# Substitutions in a nanobody against a DUF3224 protein

The target is a DUF3224 domain-containing protein from the PVC group.

Target sequence: MRLTIEAEVTLTGVFMEKDQIILNYEGEIGKYGHVFFNHKLTPSDSQETKGSFTGFARTVLNDGGSIQGTLSGVWKRSGPNFRIHSLDDAIGIEDQNYVEITVDIITKNGSLKLFNLYEHW

Starting nanobody, numbered sequentially rather than by an antibody scheme: DVQLVESGGGLVQAGGSLRVSCAASGRTSRLNAMGWFRQAPGKEREFVAAIMTIAGRTYYADSVKGRFTISRDSAKNTVYLQMNSLKPEDTAVYYCAAGDPMQTSYIGRPEEYEYWGQGTQVTVSS

All structures here are modelled, and each substitution's effect is inferred from the predicted interface, not measured.

## I54N

With I54N in CDR2, predicted affinity falls steeply. The parent's Ile54 rests against target Lys31, Tyr32 and Ile93, whereas the asparagine variant cannot be placed reliably on the target. A polar amide is probably a poor replacement for hydrocarbon here. The starting design remains the parent.

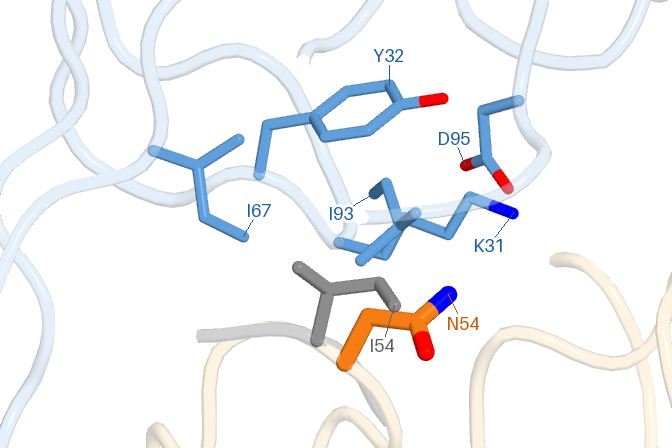
I54N laid onto the parent's pose near target Lys31, Tyr32 and Ile93, with the old side chain gray, the new one orange and target residues blue. Only one of the repeated predictions is pictured each time, with dashes for its possible hydrogen bonds; the text follows the consensus of the predictions, so the two can differ.

## T104R

The CDR3 substitution T104R is predicted to weaken binding, so it is dropped. Thr104 only grazes target Glu28 and Gly30. Arginine could in principle pair with that glutamate, but no dependable binding mode emerges, perhaps because the long side chain lacks room.

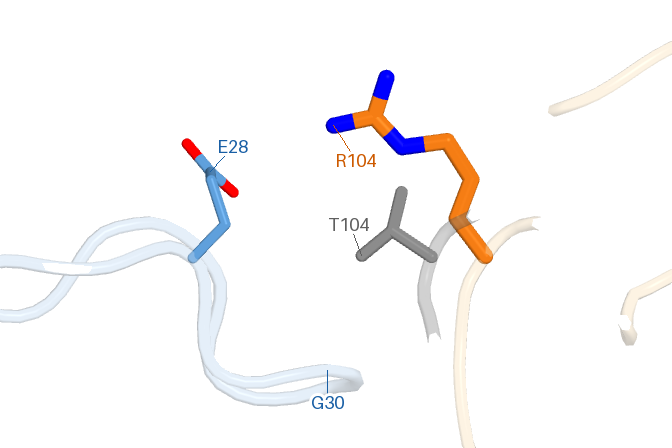
T104R beside target Glu28 and Gly30.

## N32D

N32D, in CDR1, is computed to be favorable. Asn32 lies against target Lys31 and hydrogen-bonds to the backbone of target Thr4. Aspartate gives up that bond but adds a salt bridge to the lysine, and binder Thr104 gains a hydrogen bond to the target's Gly30 backbone. Matching the lysine's charge with little change in shape likely explains the gain. This variant becomes the parent.

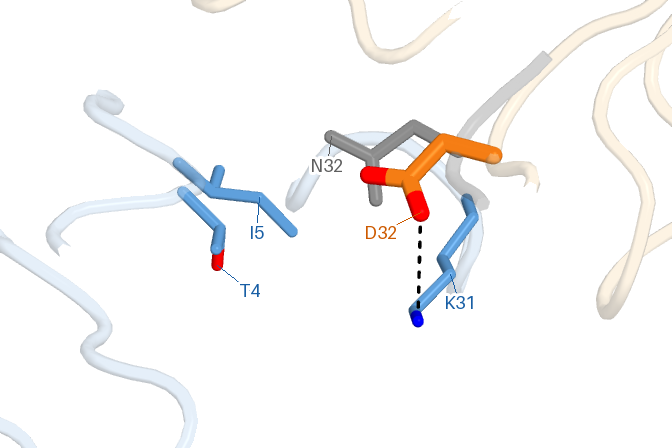
N32D with target Thr4, Ile5 and Lys31.

## I54T

The predicted effect of I54T is strongly negative, and Ile54 stays. Threonine branches like isoleucine but is smaller and carries a hydroxyl. The fit against target Lys31, Tyr32 and Ile93 gives way to an uncertain complex, suggesting that branching is not enough without nonpolar bulk.

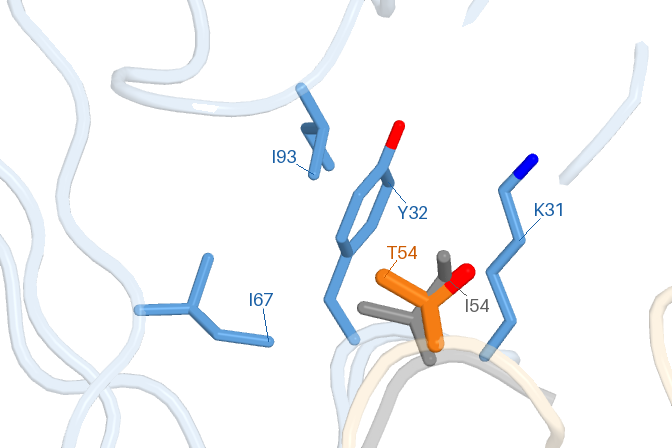
I54T among target Lys31, Tyr32, Ile67 and Ile93.

## R30Y and T104S

Combining R30Y in CDR1 with T104S in CDR3 is predicted to be very damaging. In the parent, Arg30 just brushes target His120, while Thr104 hydrogen-bonds to the target's Gly30 backbone. The variant has no trustworthy placement, so the loss cannot be traced to either the new ring or the missing methyl group. Neither substitution is kept.

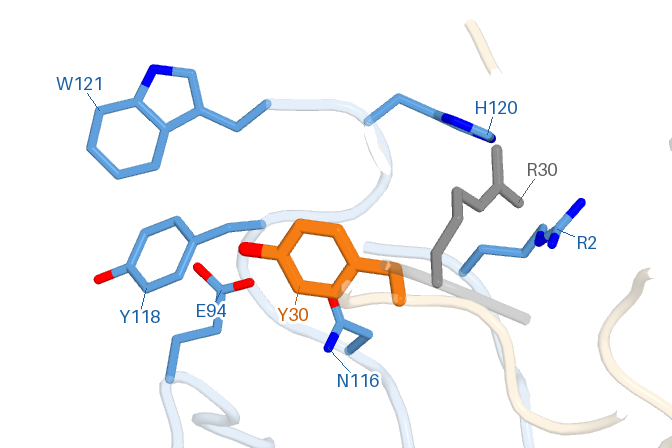
R30Y near target Arg2, Tyr118, His120 and Trp121.

## R30H

With R30H alone, the nanobody is predicted to bind more weakly. Arg30's slight contact with target His120 disappears, and histidine finds no consistent partner. So small a contact hardly explains the result, though arginine's reach or charge may matter. The parent is unchanged.

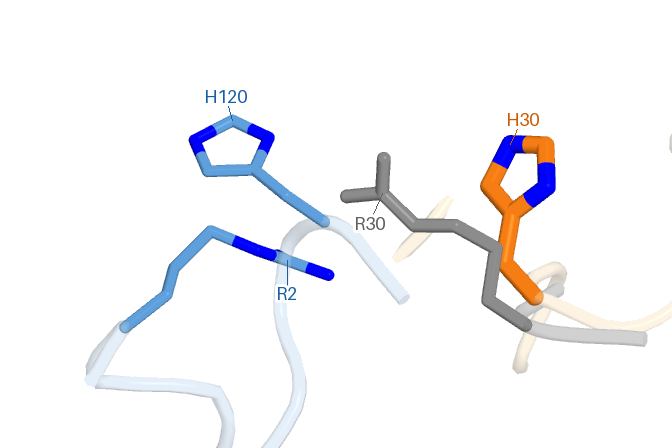
R30H with target Arg2 and His120.

## M102E

M102E, in CDR3, is computed to be highly unfavorable and is discarded. Met102 lies along the target strand from Leu3 to Glu6 and forms a main-chain hydrogen bond with Glu6. With glutamate, the model settles on no clear arrangement. Putting a negative charge beside target Leu3 and Ile5, and close to another acid, is plausibly costly.

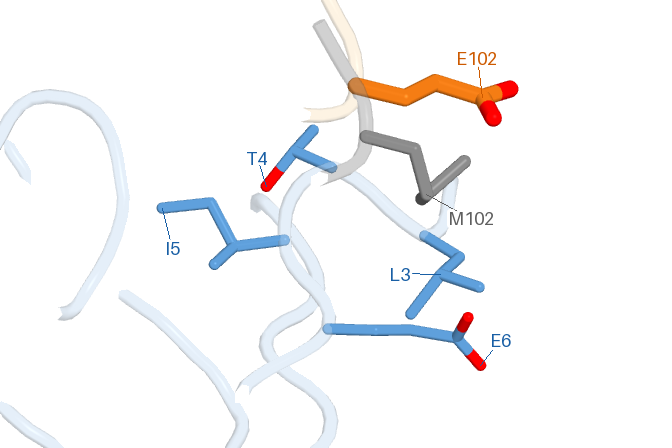
M102E along target Leu3, Thr4, Ile5 and Glu6.

## I54L and A55Q

Predicted affinity drops when CDR2 receives both I54L and A55Q. Leu54 still meets target Lys31 and Tyr32 but trades Ile93 for Ile67. Gln55 loses alanine's contact with target Tyr32, instead touching Lys31 and Gly33 and adding hydrogen bonds to the Gly30 and Asn62 backbones.

Elsewhere, binder Met52 leaves target Gly30 and Lys31, and binder Gln103 loses its hydrogen bond to target Glu6. The new contacts seem to come at their neighbors' expense, though either substitution could be responsible. Both are left behind.

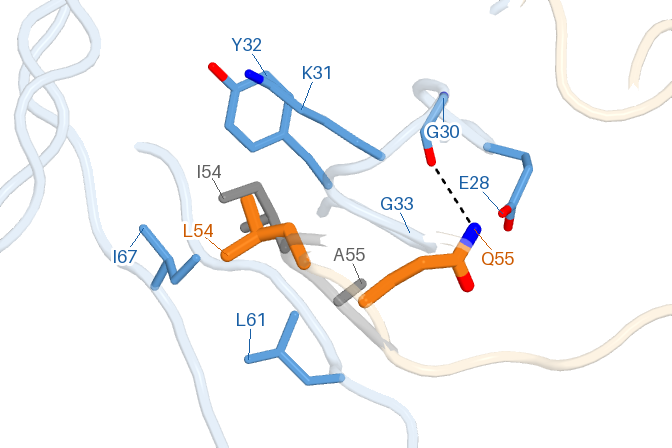
I54L and A55Q with target Gly30, Lys31, Tyr32, Gly33 and Ile67.

## R57Y and M102L

The variant carrying R57Y in CDR2 and M102L in CDR3 is predicted to bind more tightly. Arg57 offers a salt bridge to target Glu28. Tyr57 instead spreads across target Glu28, Gly33, Val60, Leu61 and Asn62 and hydrogen-bonds to the His34 and Val60 backbones. Binder Ala55 gains a main-chain bond to target Asn62, while binder Ile54 loses touch with target Ile93.

Leu102 preserves methionine's contacts with target Leu3, Ile5 and Glu6, including the main-chain bond, but not with Thr4. Tyrosine's broad ring and hydroxyl offer an appealing explanation, yet the two contributions cannot be separated. Both pass into the new parent.

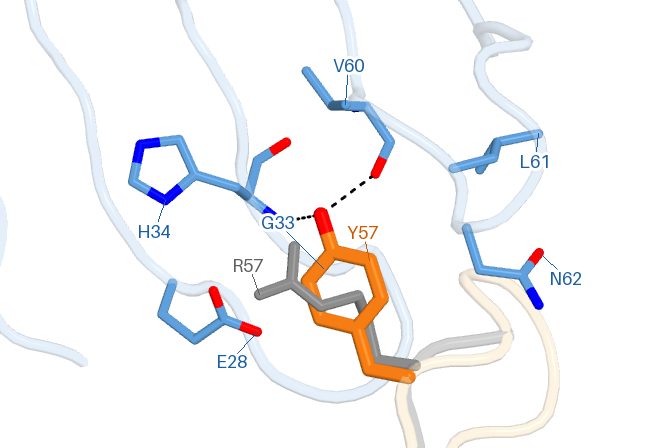
R57Y with target Glu28, Gly33, His34, Val60, Leu61 and Asn62.

## D32T and Y57R

Together, D32T and Y57R lower predicted affinity sharply. Thr32 still touches target Lys31 but cannot form aspartate's salt bridge. Arg57 recovers its pairing with target Glu28 at the price of tyrosine's wide footprint and hydrogen bonds. Binder Ala55 also loses its bond to target Asn62, and binder Arg30 sits near the like-charged target Arg2. Several of these changes may contribute, and the parent stands.

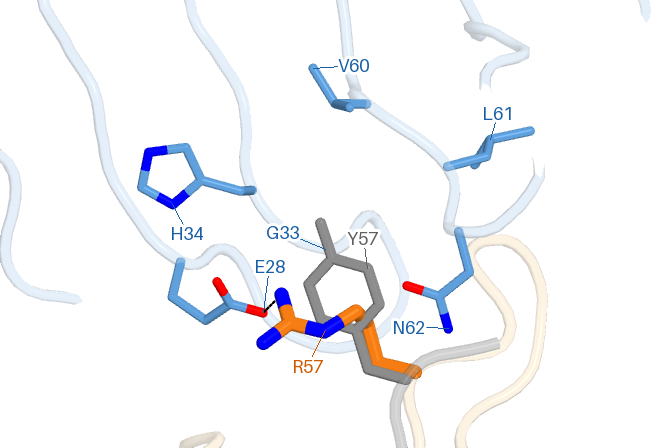
Y57R with target Glu28, His34, Val60 and neighboring residues.

## Y59N

Y59N, in CDR2, has a negative predicted effect. Tyr59 only skims target Glu28, and asparagine makes no lasting contact. However, binder Tyr57 and Thr104 both lose their packing against Glu28, and Tyr57 loses its bond to the target's His34 backbone. The Tyr59 ring may therefore brace the residues that engage the target, and it is retained.

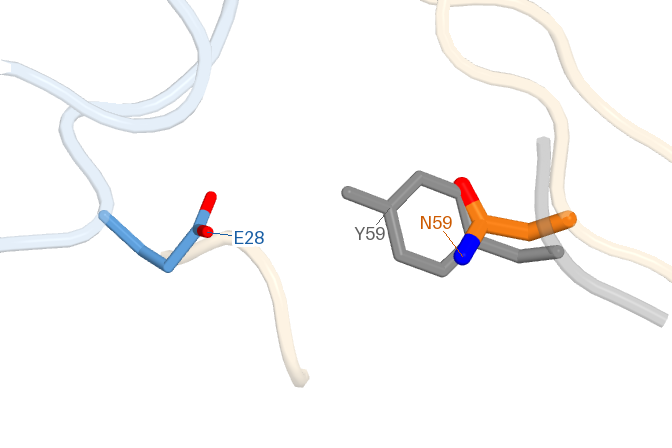
Y59N near target Glu28.

## D100R

The CDR3 charge reversal D100R is predicted to be advantageous. Asp100 forms a salt bridge with target Arg2. Arg100 sits near that same positive charge, which looks unpromising, but it pairs with target Glu119. Binder Glu114 now bridges to Arg2, and binder Arg30 gains a hydrogen bond to the Glu119 backbone. The reorganized network apparently outweighs the repulsion, and this variant takes over as parent.

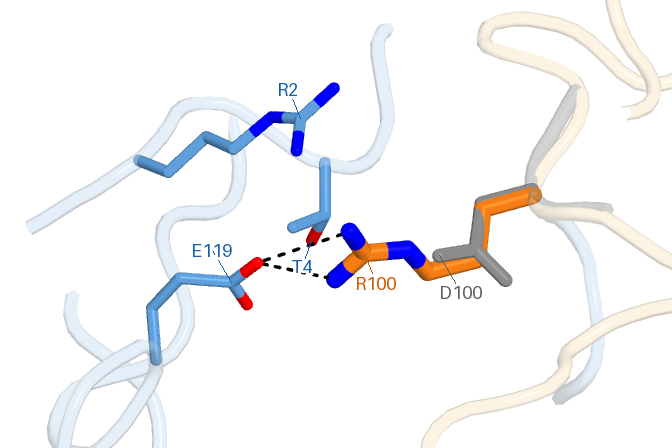
D100R with target Arg2, Thr4 and Glu119.

## R30L and Y57R

Pairing R30L with Y57R is computed to be unfavorable. In this parent, Arg30 rests on target Glu119 and hydrogen-bonds to the Tyr118 and Glu119 backbones. Leucine has no polar side-chain group to do this and makes no stable contact. Arg57 again exchanges tyrosine's packing and hydrogen bonds for the salt bridge to target Glu28. Although binder Ile54 regains target Ile93, this evidently does not compensate. The substitutions are not tested apart here, and neither carries forward.

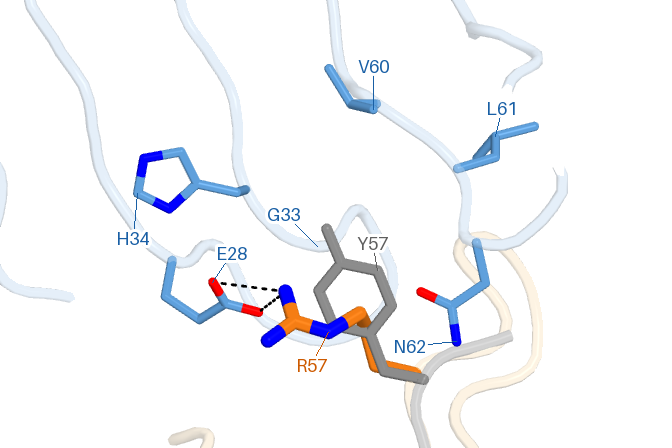
Y57R with target Glu28, Gly33, His34, Val60, Leu61 and Asn62.

## L102R

Predicted binding weakens with L102R, so leucine stays. Arg102 keeps the main-chain hydrogen bond to target Glu6 but loses the packing against Leu3, Ile5 and Glu6. The bridge between binder Glu114 and target Arg2 also goes. Since glutamate fared poorly here too, the site seems to prefer a nonpolar side chain to either charge.

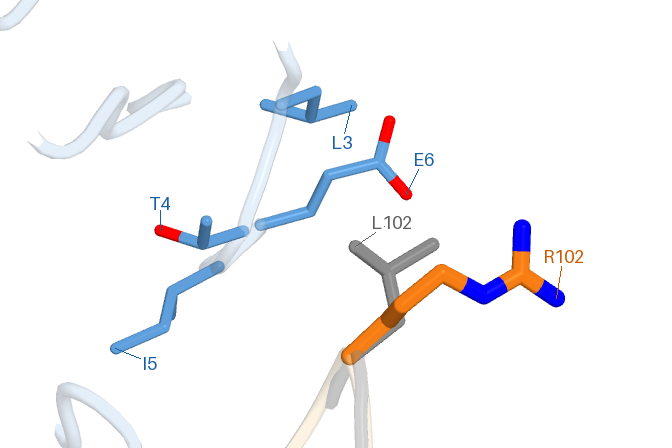
L102R along target Leu3, Thr4, Ile5 and Glu6.

## I54N in the current parent

In this background, I54N is predicted to bind far more weakly than the parent. Ile54 contacts target Lys31 and Tyr32, while Asn54 keeps only Lys31. Binder Tyr57 loses its bond to the target's His34 backbone, and binder Glu114 its bridge to target Arg2. Nonpolar contact with the Tyr32 ring may help seat the whole nanobody. The substitution is rejected.

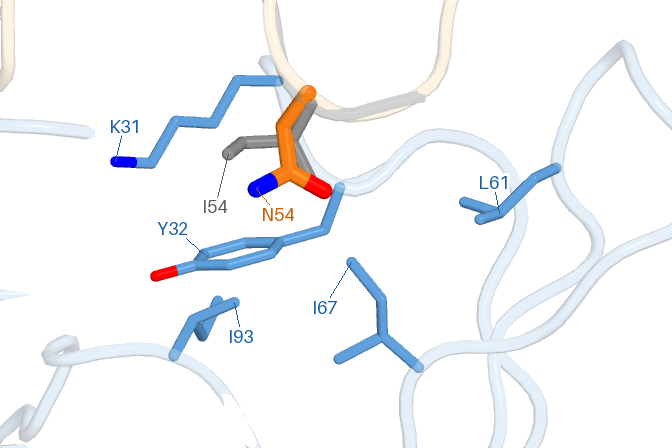
I54N with target Lys31, Tyr32, Leu61, Ile67 and Ile93.

## The final design

The best design carries N32D, R57Y, D100R and M102L. It is predicted to bind much more tightly than the starting nanobody, and its interface is modelled with confidence.

Final sequence: DVQLVESGGGLVQAGGSLRVSCAASGRTSRLDAMGWFRQAPGKEREFVAAIMTIAGYTYYADSVKGRFTISRDSAKNTVYLQMNSLKPEDTAVYYCAAGRPLQTSYIGRPEEYEYWGQGTQVTVSS

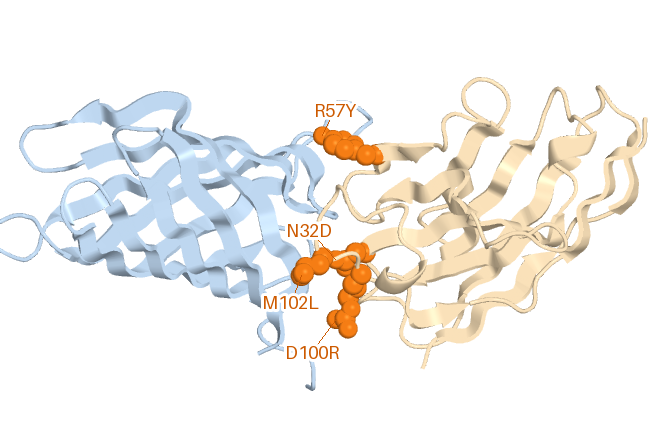
The final complex, with the target pale blue, the nanobody pale orange and side chains that differ from the start as orange spheres.

## What this target wants from a binder

The predictions favor nonpolar side chains at binder positions 54 and 102: isoleucine against target Lys31 and Tyr32, and leucine or methionine along the target strand from Leu3 to Glu6. They also favor tyrosine at binder position 57, covering the surface around target Gly33 and Val60, although it was only ever changed alongside another residue. Binder Tyr59 appears to support it, while Met52, Ala55, Gly56, Gln103 and Thr104 supply surrounding packing and hydrogen bonds.

Among charged residues, the predictions favor binder Asp32 opposite target Lys31 and binder Arg100 opposite target Glu119, with binder Glu114 meeting target Arg2 and binder Arg30 reaching the target backbone at Tyr118 and Glu119.

They disfavor small polar residues at binder position 54, either charge at 102, arginine at 104, histidine at 30 and asparagine at 59. Even residues with little direct contact can be costly to replace in these models.